# A minibinder against a pyridoxamine 5'-phosphate oxidase domain protein

The starting design was a helical minibinder of 63 residues, lying with its first two helices against a pyridoxamine 5'-phosphate oxidase N-terminal domain-containing protein from Gammaproteobacteria. However plausible they seem, the structures and binding effects described here were computed, and none was measured.

Target sequence: MRNFYSENQLRIQKLNGSERIAKQLEDTRLMIEFNDDVAQIVNSSLFFFIATSSGDRNLECSYKGGNEGFVRVMSDNELAFANYDGNGMYKTLGNIDENPEVALLFIQFNGDKRRIRINGRARISTDKEITQHFPKAESVIIVEAEFIFPNCPRHIHTMRFEENSIYSPTEGYTPPEPYWKSKPDLAPYVKKR

Starting binder sequence: GLDPEILRRQLKDPWTLAFAKRQAEKHLAAARAAGKNVPTDDLEDFKRTGTAEAWERHMRSLQ

This is the structural model for those sequences.
């Protein structure tokens, strides 16, 4: 298992006088397996953010959204999420295929506001035993967690959930086509689903 | 504690149910390691039924 803090991160902590609190946070807040509280946050999430990078360290940050259950804890240290049809750019999948290191961010904007970060390694699965649990997903991304840890919710704004996206797939429901697919400069190149 | 309505929906998922059963066992073991005399009745009920109500009863028995 690699260290939670890099050498340069430790150097910056020392320059800012925060090494003791940073060590305490690592000792008391860092997990390598899900507990039931974090698992409920993951399982109930309608969105999260994922950071990936290419082999040349070109970073991507992507919003992933869906209906409840599109992301779920799969085992004590793994989660899985649906890879739905997108815009065809496949930047996230291309990065994962080349460099499996990922970082995830889950945020709750109301109730017990929470911010959960997960660092880990991702793989892409088309195994039917897995994909059958995610209706309409083209594939499933499985993340083996290396580090699971909270951050302070202090700067999380209060937001009220209004409604799910009509584009989020559910068993027995085919979402409408997004408007951008019908634009004249794109329509001839859009793949049929 | 966990939100009961959310838990009720989530326990319908087989992965979530299996995970929750392992967590319920870990919680009982932790309570016993802390010196509490907790019988297995509520754990076994949760493992058998898989319901949010049985989970909540189990968690209360550990207090």
């Amino acid at each position: 298992m690699r260290n939670f803090y890099s050498e340069n991160q430790l150097r910056i902590q020392k320059l800012n006088g925060s090494e003791r609190i940073a060590k305490q946070l690592e000792d008391t807040r860092l997990m390598i397996e899900f507990n039931d509280d974090v698992a409920q946050i993951v399982n109930s999430s309608l969105f999260f953010f994922i950071a990936t990078s290419s082999g040349d360290r070109n970073l991507e940050c992507s919003y992933k959204g869906g209906n409840e259950g599109f992301v779920r804890v799969m085992s004590d240290n793994e989660l899985a999420f649906a890879n739905y049809d997108g815009n065809g750019m496949y930047k996230t999948l291309g990065n994962i295929d080349e460099n499996p290191e990922v970082a995830l961010l889950f945020i709750q904007f109301n109730g017990d506001k929470r911010r959960i970060r997960i660092n880990g390694r991702a793989r892409i699965s088309t195994d039917k035993e897995i994909t059958q649990h995610f209706p309409k997903a083209e594939s499933v991304i499985i993340v083996e967690a290396e580090f699971i840890f909270p951050n302070c919710p202090r700067h999380i704004h209060t937001m009220r959930f209004e409604e799910n996206s009509i584009y989020s797939p559910t068993e027995g429901y085919t979402p409408p086509e997004p408007y951008w697919k019908s634009k004249p400069d794109l329509a001839p190149y859009v793949k049929k689903r | 504690g966990l939100d009961p309505e959310i838990l009720r929906r989530q326990l319908k998922d087989p992965w979530t149910l299996a995970f929750a059963k392992r967590q319920a066992e870990k919680h009982l073991a932790a309570a016993r390691a802390a010196g509490k005399n907790v019988p297995t009745d509520d754990l076994e009920d949760f493992k058998r039924t898989g319901t949010a109500e049985a989970w909540e009863r189990h968690m209360r028995s550990l207090q």

The binder's N-terminus and first helix ran past Asp36, Gln40 and Asn43 on a target helix and reached the target's Glu68. Its second helix laid Trp15 and Phe19 against partly nonpolar surfaces and turned Arg22 and Lys26 toward acidic loops. Each candidate carried one mutation and was compared with the incumbent, the best design up to that point.

## The first helix beside the target's Gln40 and Asn43

The first candidate had arginine in place of Gln10, and the result was a predicted loss. The glutamine had rested against the target's Asn43. Arginine kept that contact, reached Ser44 and formed a salt bridge with Glu68, while the binder's Trp15 gained contact with the target's Arg72. However, the binder's Leu2, Ile6 and Asp13 stopped packing against Asp36, Gln40 and Arg72, respectively. The new charge pair may not have repaid this loosening, especially as the binder's Arg9 already engaged Glu68.

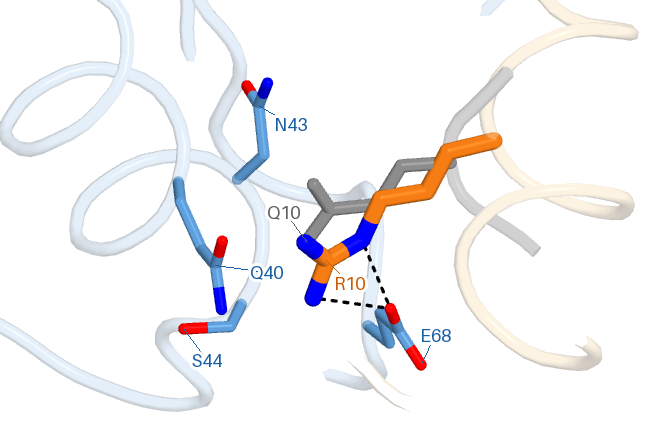
Arginine in place of Gln10 near the target's Gln40, Asn43, Ser44 and Glu68, with the old side chain gray, the new one orange and target residues blue. Here and below, any dashes link polar atoms that lie close in one sampled model; a bond that most other predictions lack is treated as absent in the text.

With leucine in place of Ile6, the modelled interface improved. Isoleucine had touched only the target's Gln40, whereas leucine lay against Ser44 as well. The two are isomers, but leucine branches farther from the backbone and generally suits helices better, and either property may have helped. This candidate became the incumbent.

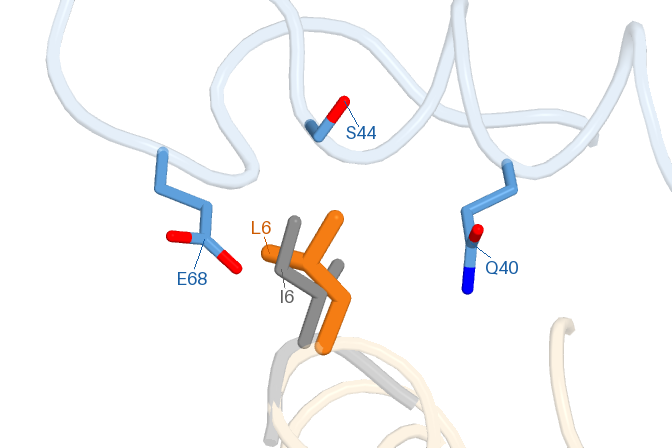
Leucine in place of Ile6, with the target's Gln40, Ser44 and Glu68.

## The middle of the second helix and the N-terminus

Valine in place of Phe19 brought a large predicted loss. The ring had covered the target's Phe34, Asn35, Ala39, Val73 and Asp76, spanning loops, a helix and a strand. With valine, the binder could not be placed reliably at all. Hydrophobic character alone was apparently insufficient, and the short side chain probably left much of this patch uncovered.

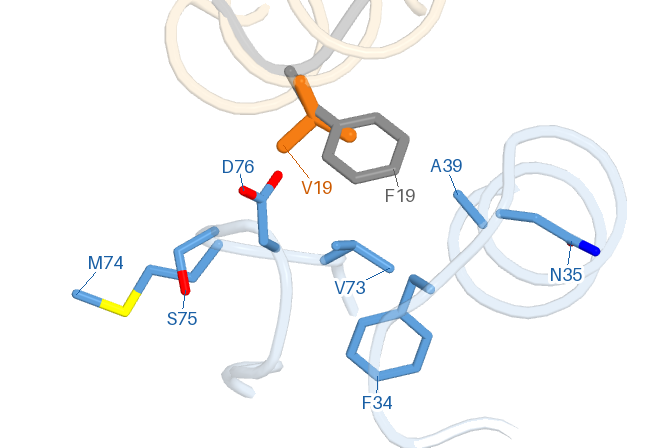
Valine in place of Phe19, with target residues including Phe34, Ala39, Val73 and Asp76.

The modelled interface deteriorated with isoleucine in place of Leu2. Leucine had lain across the target's Asp36 and Gln40, but isoleucine reached only Gln40. The backbone of the binder's Asp3 lost its hydrogen bond to Gln40, and Leu6 came away from Gln40 and Ser44, although Gln10 gained a hydrogen bond to Gln40. The shape of residue 2 seemed to help seat the stretch that followed it.

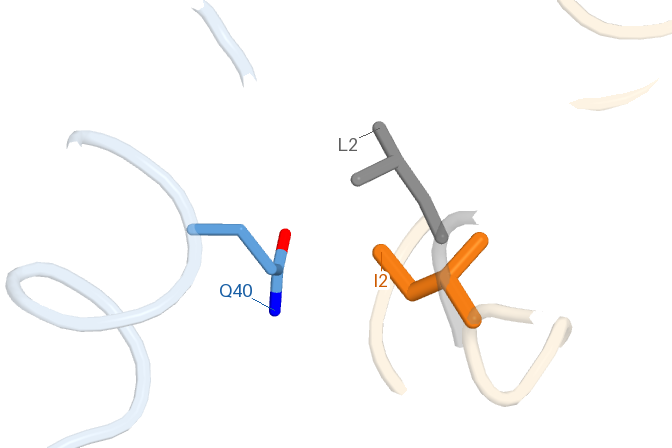
Isoleucine in place of Leu2 beside the target's Gln40, with the old binder superimposed on the new pose.

## Opposite the target's Asp76

Next came glutamate in place of Arg22, a large predicted loss. Arginine had lain along the target's Asp76 and formed a salt bridge with it, and the mutant had no dependable pose. The mutation removed an attraction and would also have brought two negative charges close together.

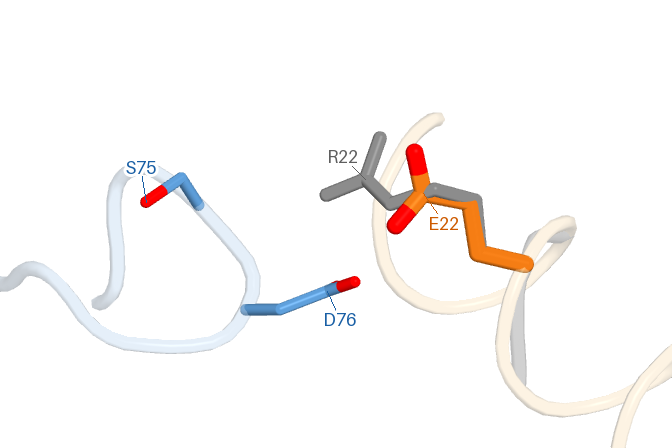
Glutamate in place of Arg22 near the target's Ser75 and Asp76, with the candidate superimposed on the incumbent's pose.

With asparagine in place of Arg22, the modelled interface deteriorated sharply, and the binder's placement was again uncertain. Asparagine is neutral, so repulsion could not explain both results. The likelier common cause was the removal of a long, positive side chain able to pair with Asp76.

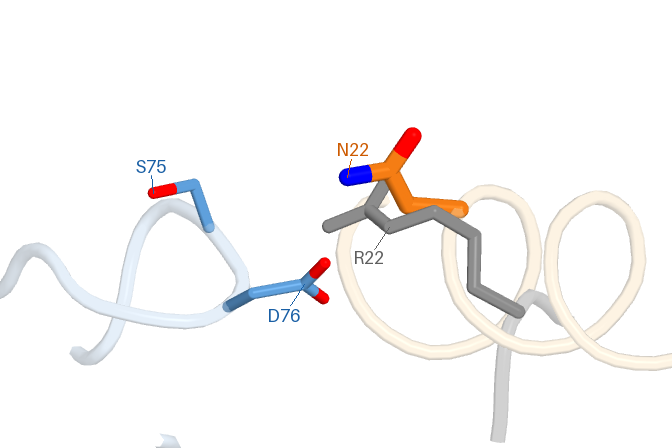
Asparagine in place of Arg22, with the target's Ser75 and Asp76.

## Along the sides of the first two helices

Lysine in place of Leu7 gave a predicted loss. Leucine had only grazed the target's Gln40, and lysine found no lasting partner, yet the whole binder shifted. Its Asp13 and Pro14 met the target's His133, and its Gln23 bonded to the backbone of Asp36. Meanwhile Asp3 lost its hydrogen bond to Gln40, and Leu6 left Gln40 and Ser44. Leu7 may therefore have helped position its neighbors while contributing little contact itself.

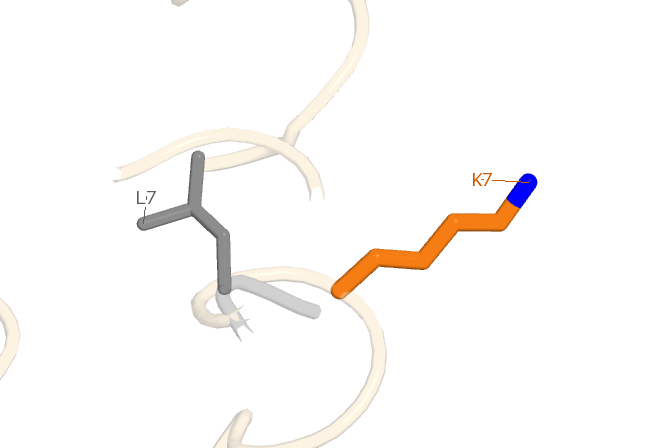
Lysine in place of Leu7, with the old binder superimposed on the new pose and no target residue near enough to draw.

Methionine in place of Ala20 gave a predicted gain and was carried forward. Neither side chain made steady contact with the target, although the binder's Thr16, a helical turn away, acquired a hydrogen bond to the target's Asn43. The larger residue may have adjusted how the helix sat, but the contacts did not establish the cause.

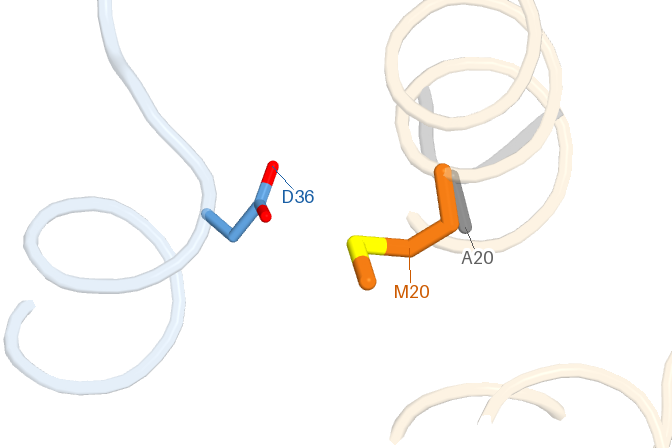
Methionine in place of Ala20, with the target's Asp36.

## The second helix across the target's Glu33 and Asn43

Alanine in place of Lys26 caused a large predicted loss. Lysine had formed salt bridges with the target's Glu33 and Asp76, linking separate loops. Alanine had neither the reach nor the charge to do so, and no trustworthy pose emerged. Together with the results at position 22, this suggested that the acidic patch needed both basic residues.

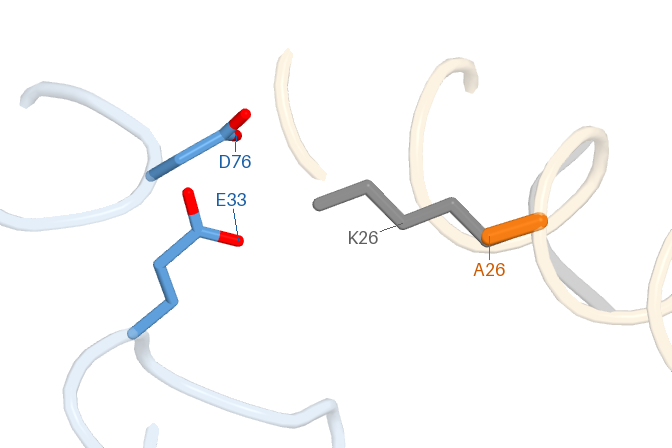
Alanine in place of Lys26 opposite the target's Glu33 and Asp76, with the candidate superimposed on the incumbent's pose.

The modelled interface improved with phenylalanine in place of Thr16. Threonine's recently acquired hydrogen bond to the target's Asn43 gave way to a ring packed against Ala39 and Asn43. The binder's Gln10 also settled against the target's Gln40, hydrogen bonding to both its backbone and its side chain. The extra buried surface and these new bonds plausibly outweighed the bond given up. The new incumbent thus carried Leu6, Phe16 and Met20.

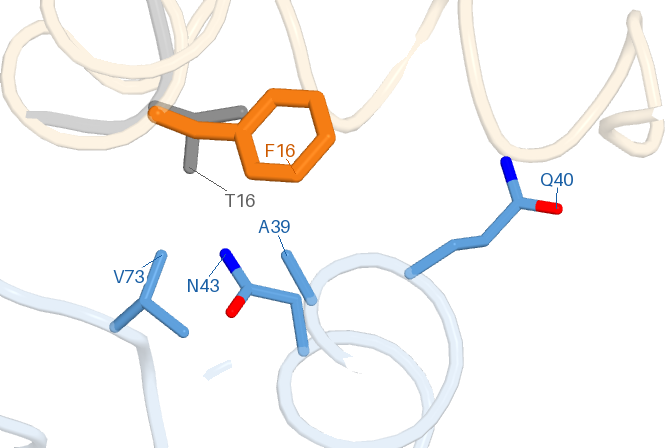
Phenylalanine in place of Thr16, with the target's Ala39, Gln40, Asn43 and Val73.

## An outlying binder loop and the target's Glu68

Arginine in place of Asn37 left the modelled interface essentially unchanged. Neither residue made a persistent target contact from this binder loop, so the added charge presumably had nothing to act on. The incumbent kept its asparagine.

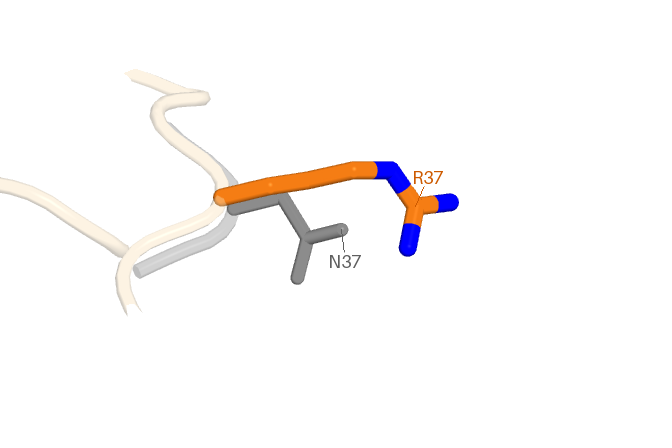
Arginine in place of Asn37, with no target residue near enough to draw.

A large predicted loss followed from tyrosine in place of Arg9. Arginine had formed a salt bridge with the target's Glu68, which tyrosine merely brushed. The binder's Trp15 also lost contact with the target's Ala80. A bulky side chain with a hydroxyl group was apparently no substitute for a positive charge.

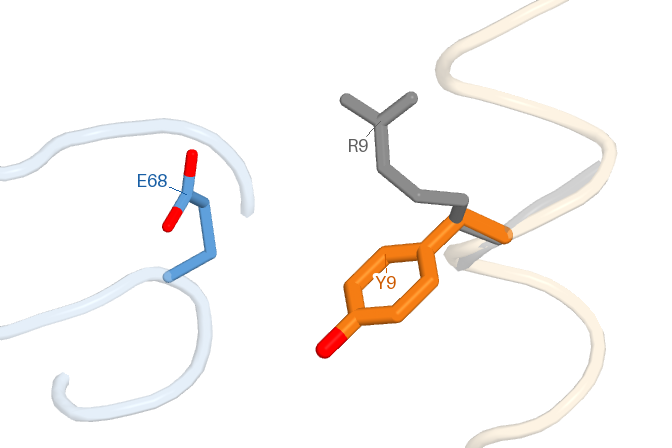
Tyrosine in place of Arg9, with the target's Glu68.

With methionine in place of Arg9, the modelled interface deteriorated markedly. Methionine is long and flexible, like arginine, but it held no steady target contact, and Trp15 again parted from Ala80. Two quite different neutral residues had now fared similarly, pointing to the salt bridge with Glu68 as the feature that mattered.

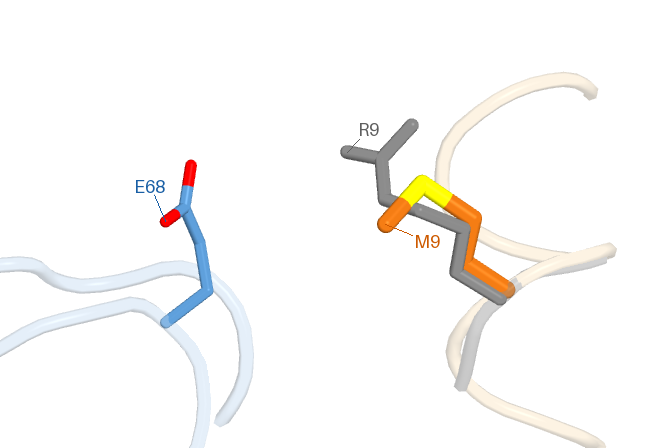
Methionine in place of Arg9, with the target's Glu68.

## The patch around the target's Met74

Leucine in place of Trp15 produced a predicted loss. The broad indole ring had touched the target's Met74, Ala80, Ile130, His133 and Phe134, whereas leucine retained only Met74 and His133. Elsewhere, the binder's Gln10 and Asp13 stopped packing against Asn43 and Arg72, and its Phe19 traded Asp76 for Ser75. The smaller side chain probably underfilled this largely hydrophobic patch and let its neighbors slip.

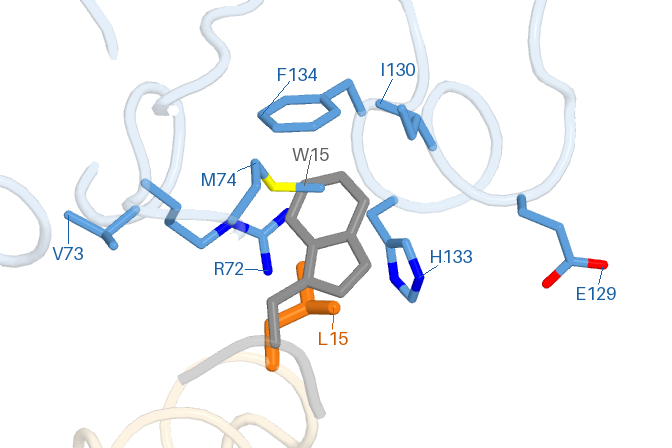
Leucine in place of Trp15, with target residues including Met74, Ile130, His133 and Phe134.

## The binder's approach to the target's Gln40

For tyrosine in place of Leu2, the outcome was a large predicted loss. Tyrosine gave up leucine's contacts with the target's Asp36 and Gln40 and formed no stable replacement. The binder's Asp3 and Gln10 each lost a hydrogen bond to Gln40, and Leu6 no longer lay against it. New contacts from Phe16 to Gln40, and from Phe19 and Met20 to Asp36, did not compensate. As with isoleucine, a different shape here seemed to unsettle the N-terminal stretch.

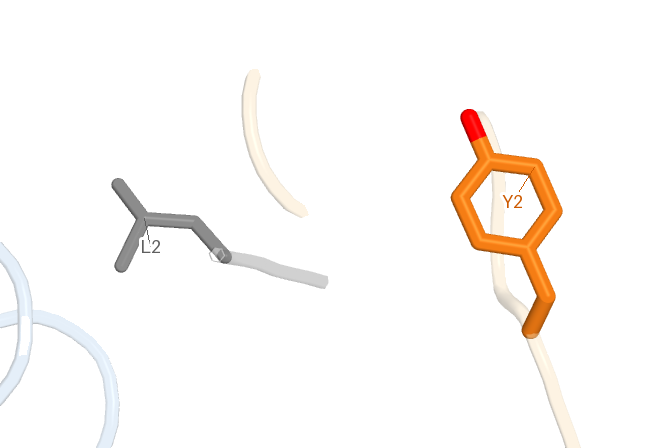
Tyrosine in place of Leu2, with the old binder superimposed on the new pose and no target residue near enough to draw.

Asparagine in place of Gln10 led to a predicted loss. Glutamine had hydrogen bonded to the target's Gln40 and packed against it and Asn43. The same amide, on a chain one carbon shorter, bonded to Ser44 instead. The binder's Leu7 gained a backbone hydrogen bond with Gln40, but Asp3 lost its own, and Trp15 left the target's Ala80. Since the longer, charged arginine had also been unfavorable, glutamine's reach appeared well matched to this spot.

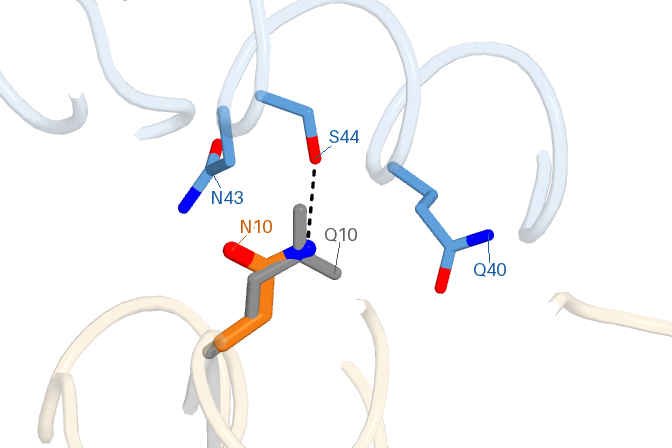
Asparagine in place of Gln10, with the target's Gln40, Asn43 and Ser44.

## The interface as a whole

The best design combined leucine in place of Ile6, phenylalanine in place of Thr16 and methionine in place of Ala20. It showed a large predicted gain over the start, and its interface was modelled with confidence.

Final binder sequence: GLDPELLRRQLKDPWFLAFMKRQAEKHLAAARAAGKNVPTDDLEDFKRTGTAEAWERHMRSLQ

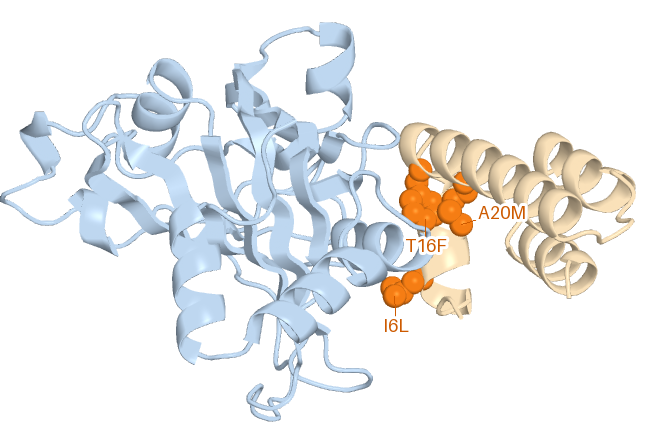
The final complex, with the target pale blue, the binder pale orange and the side chains that differed from the start as orange spheres.

The predictions favored a binder that met the target's acidic loops with long, positive side chains: Arg9 against Glu68, Arg22 against Asp76, and Lys26 between Glu33 and Asp76. They also favored large aromatic residues, with Trp15 over the Met74 patch, Phe19 over Phe34, Ala39 and Val73, and Phe16 against Ala39 and Asn43. Around the target's Gln40, precise shape seemed to count, with leucines preferred at binder positions 2, 6 and 7 and glutamine at 10. Methionine at 20 was favored despite lacking a steady contact. The binder's Asp13 paired with Arg72, and its Gln23, His27 and Trp55 met Asp36, but those positions went untested.

The mutations to avoid, by these predictions, were those that removed a charge at 9, 22 or 26, shrank the ring at 15 or 19 to an aliphatic side chain, or pulled the binder's N-terminal stretch away from the target's Gln40.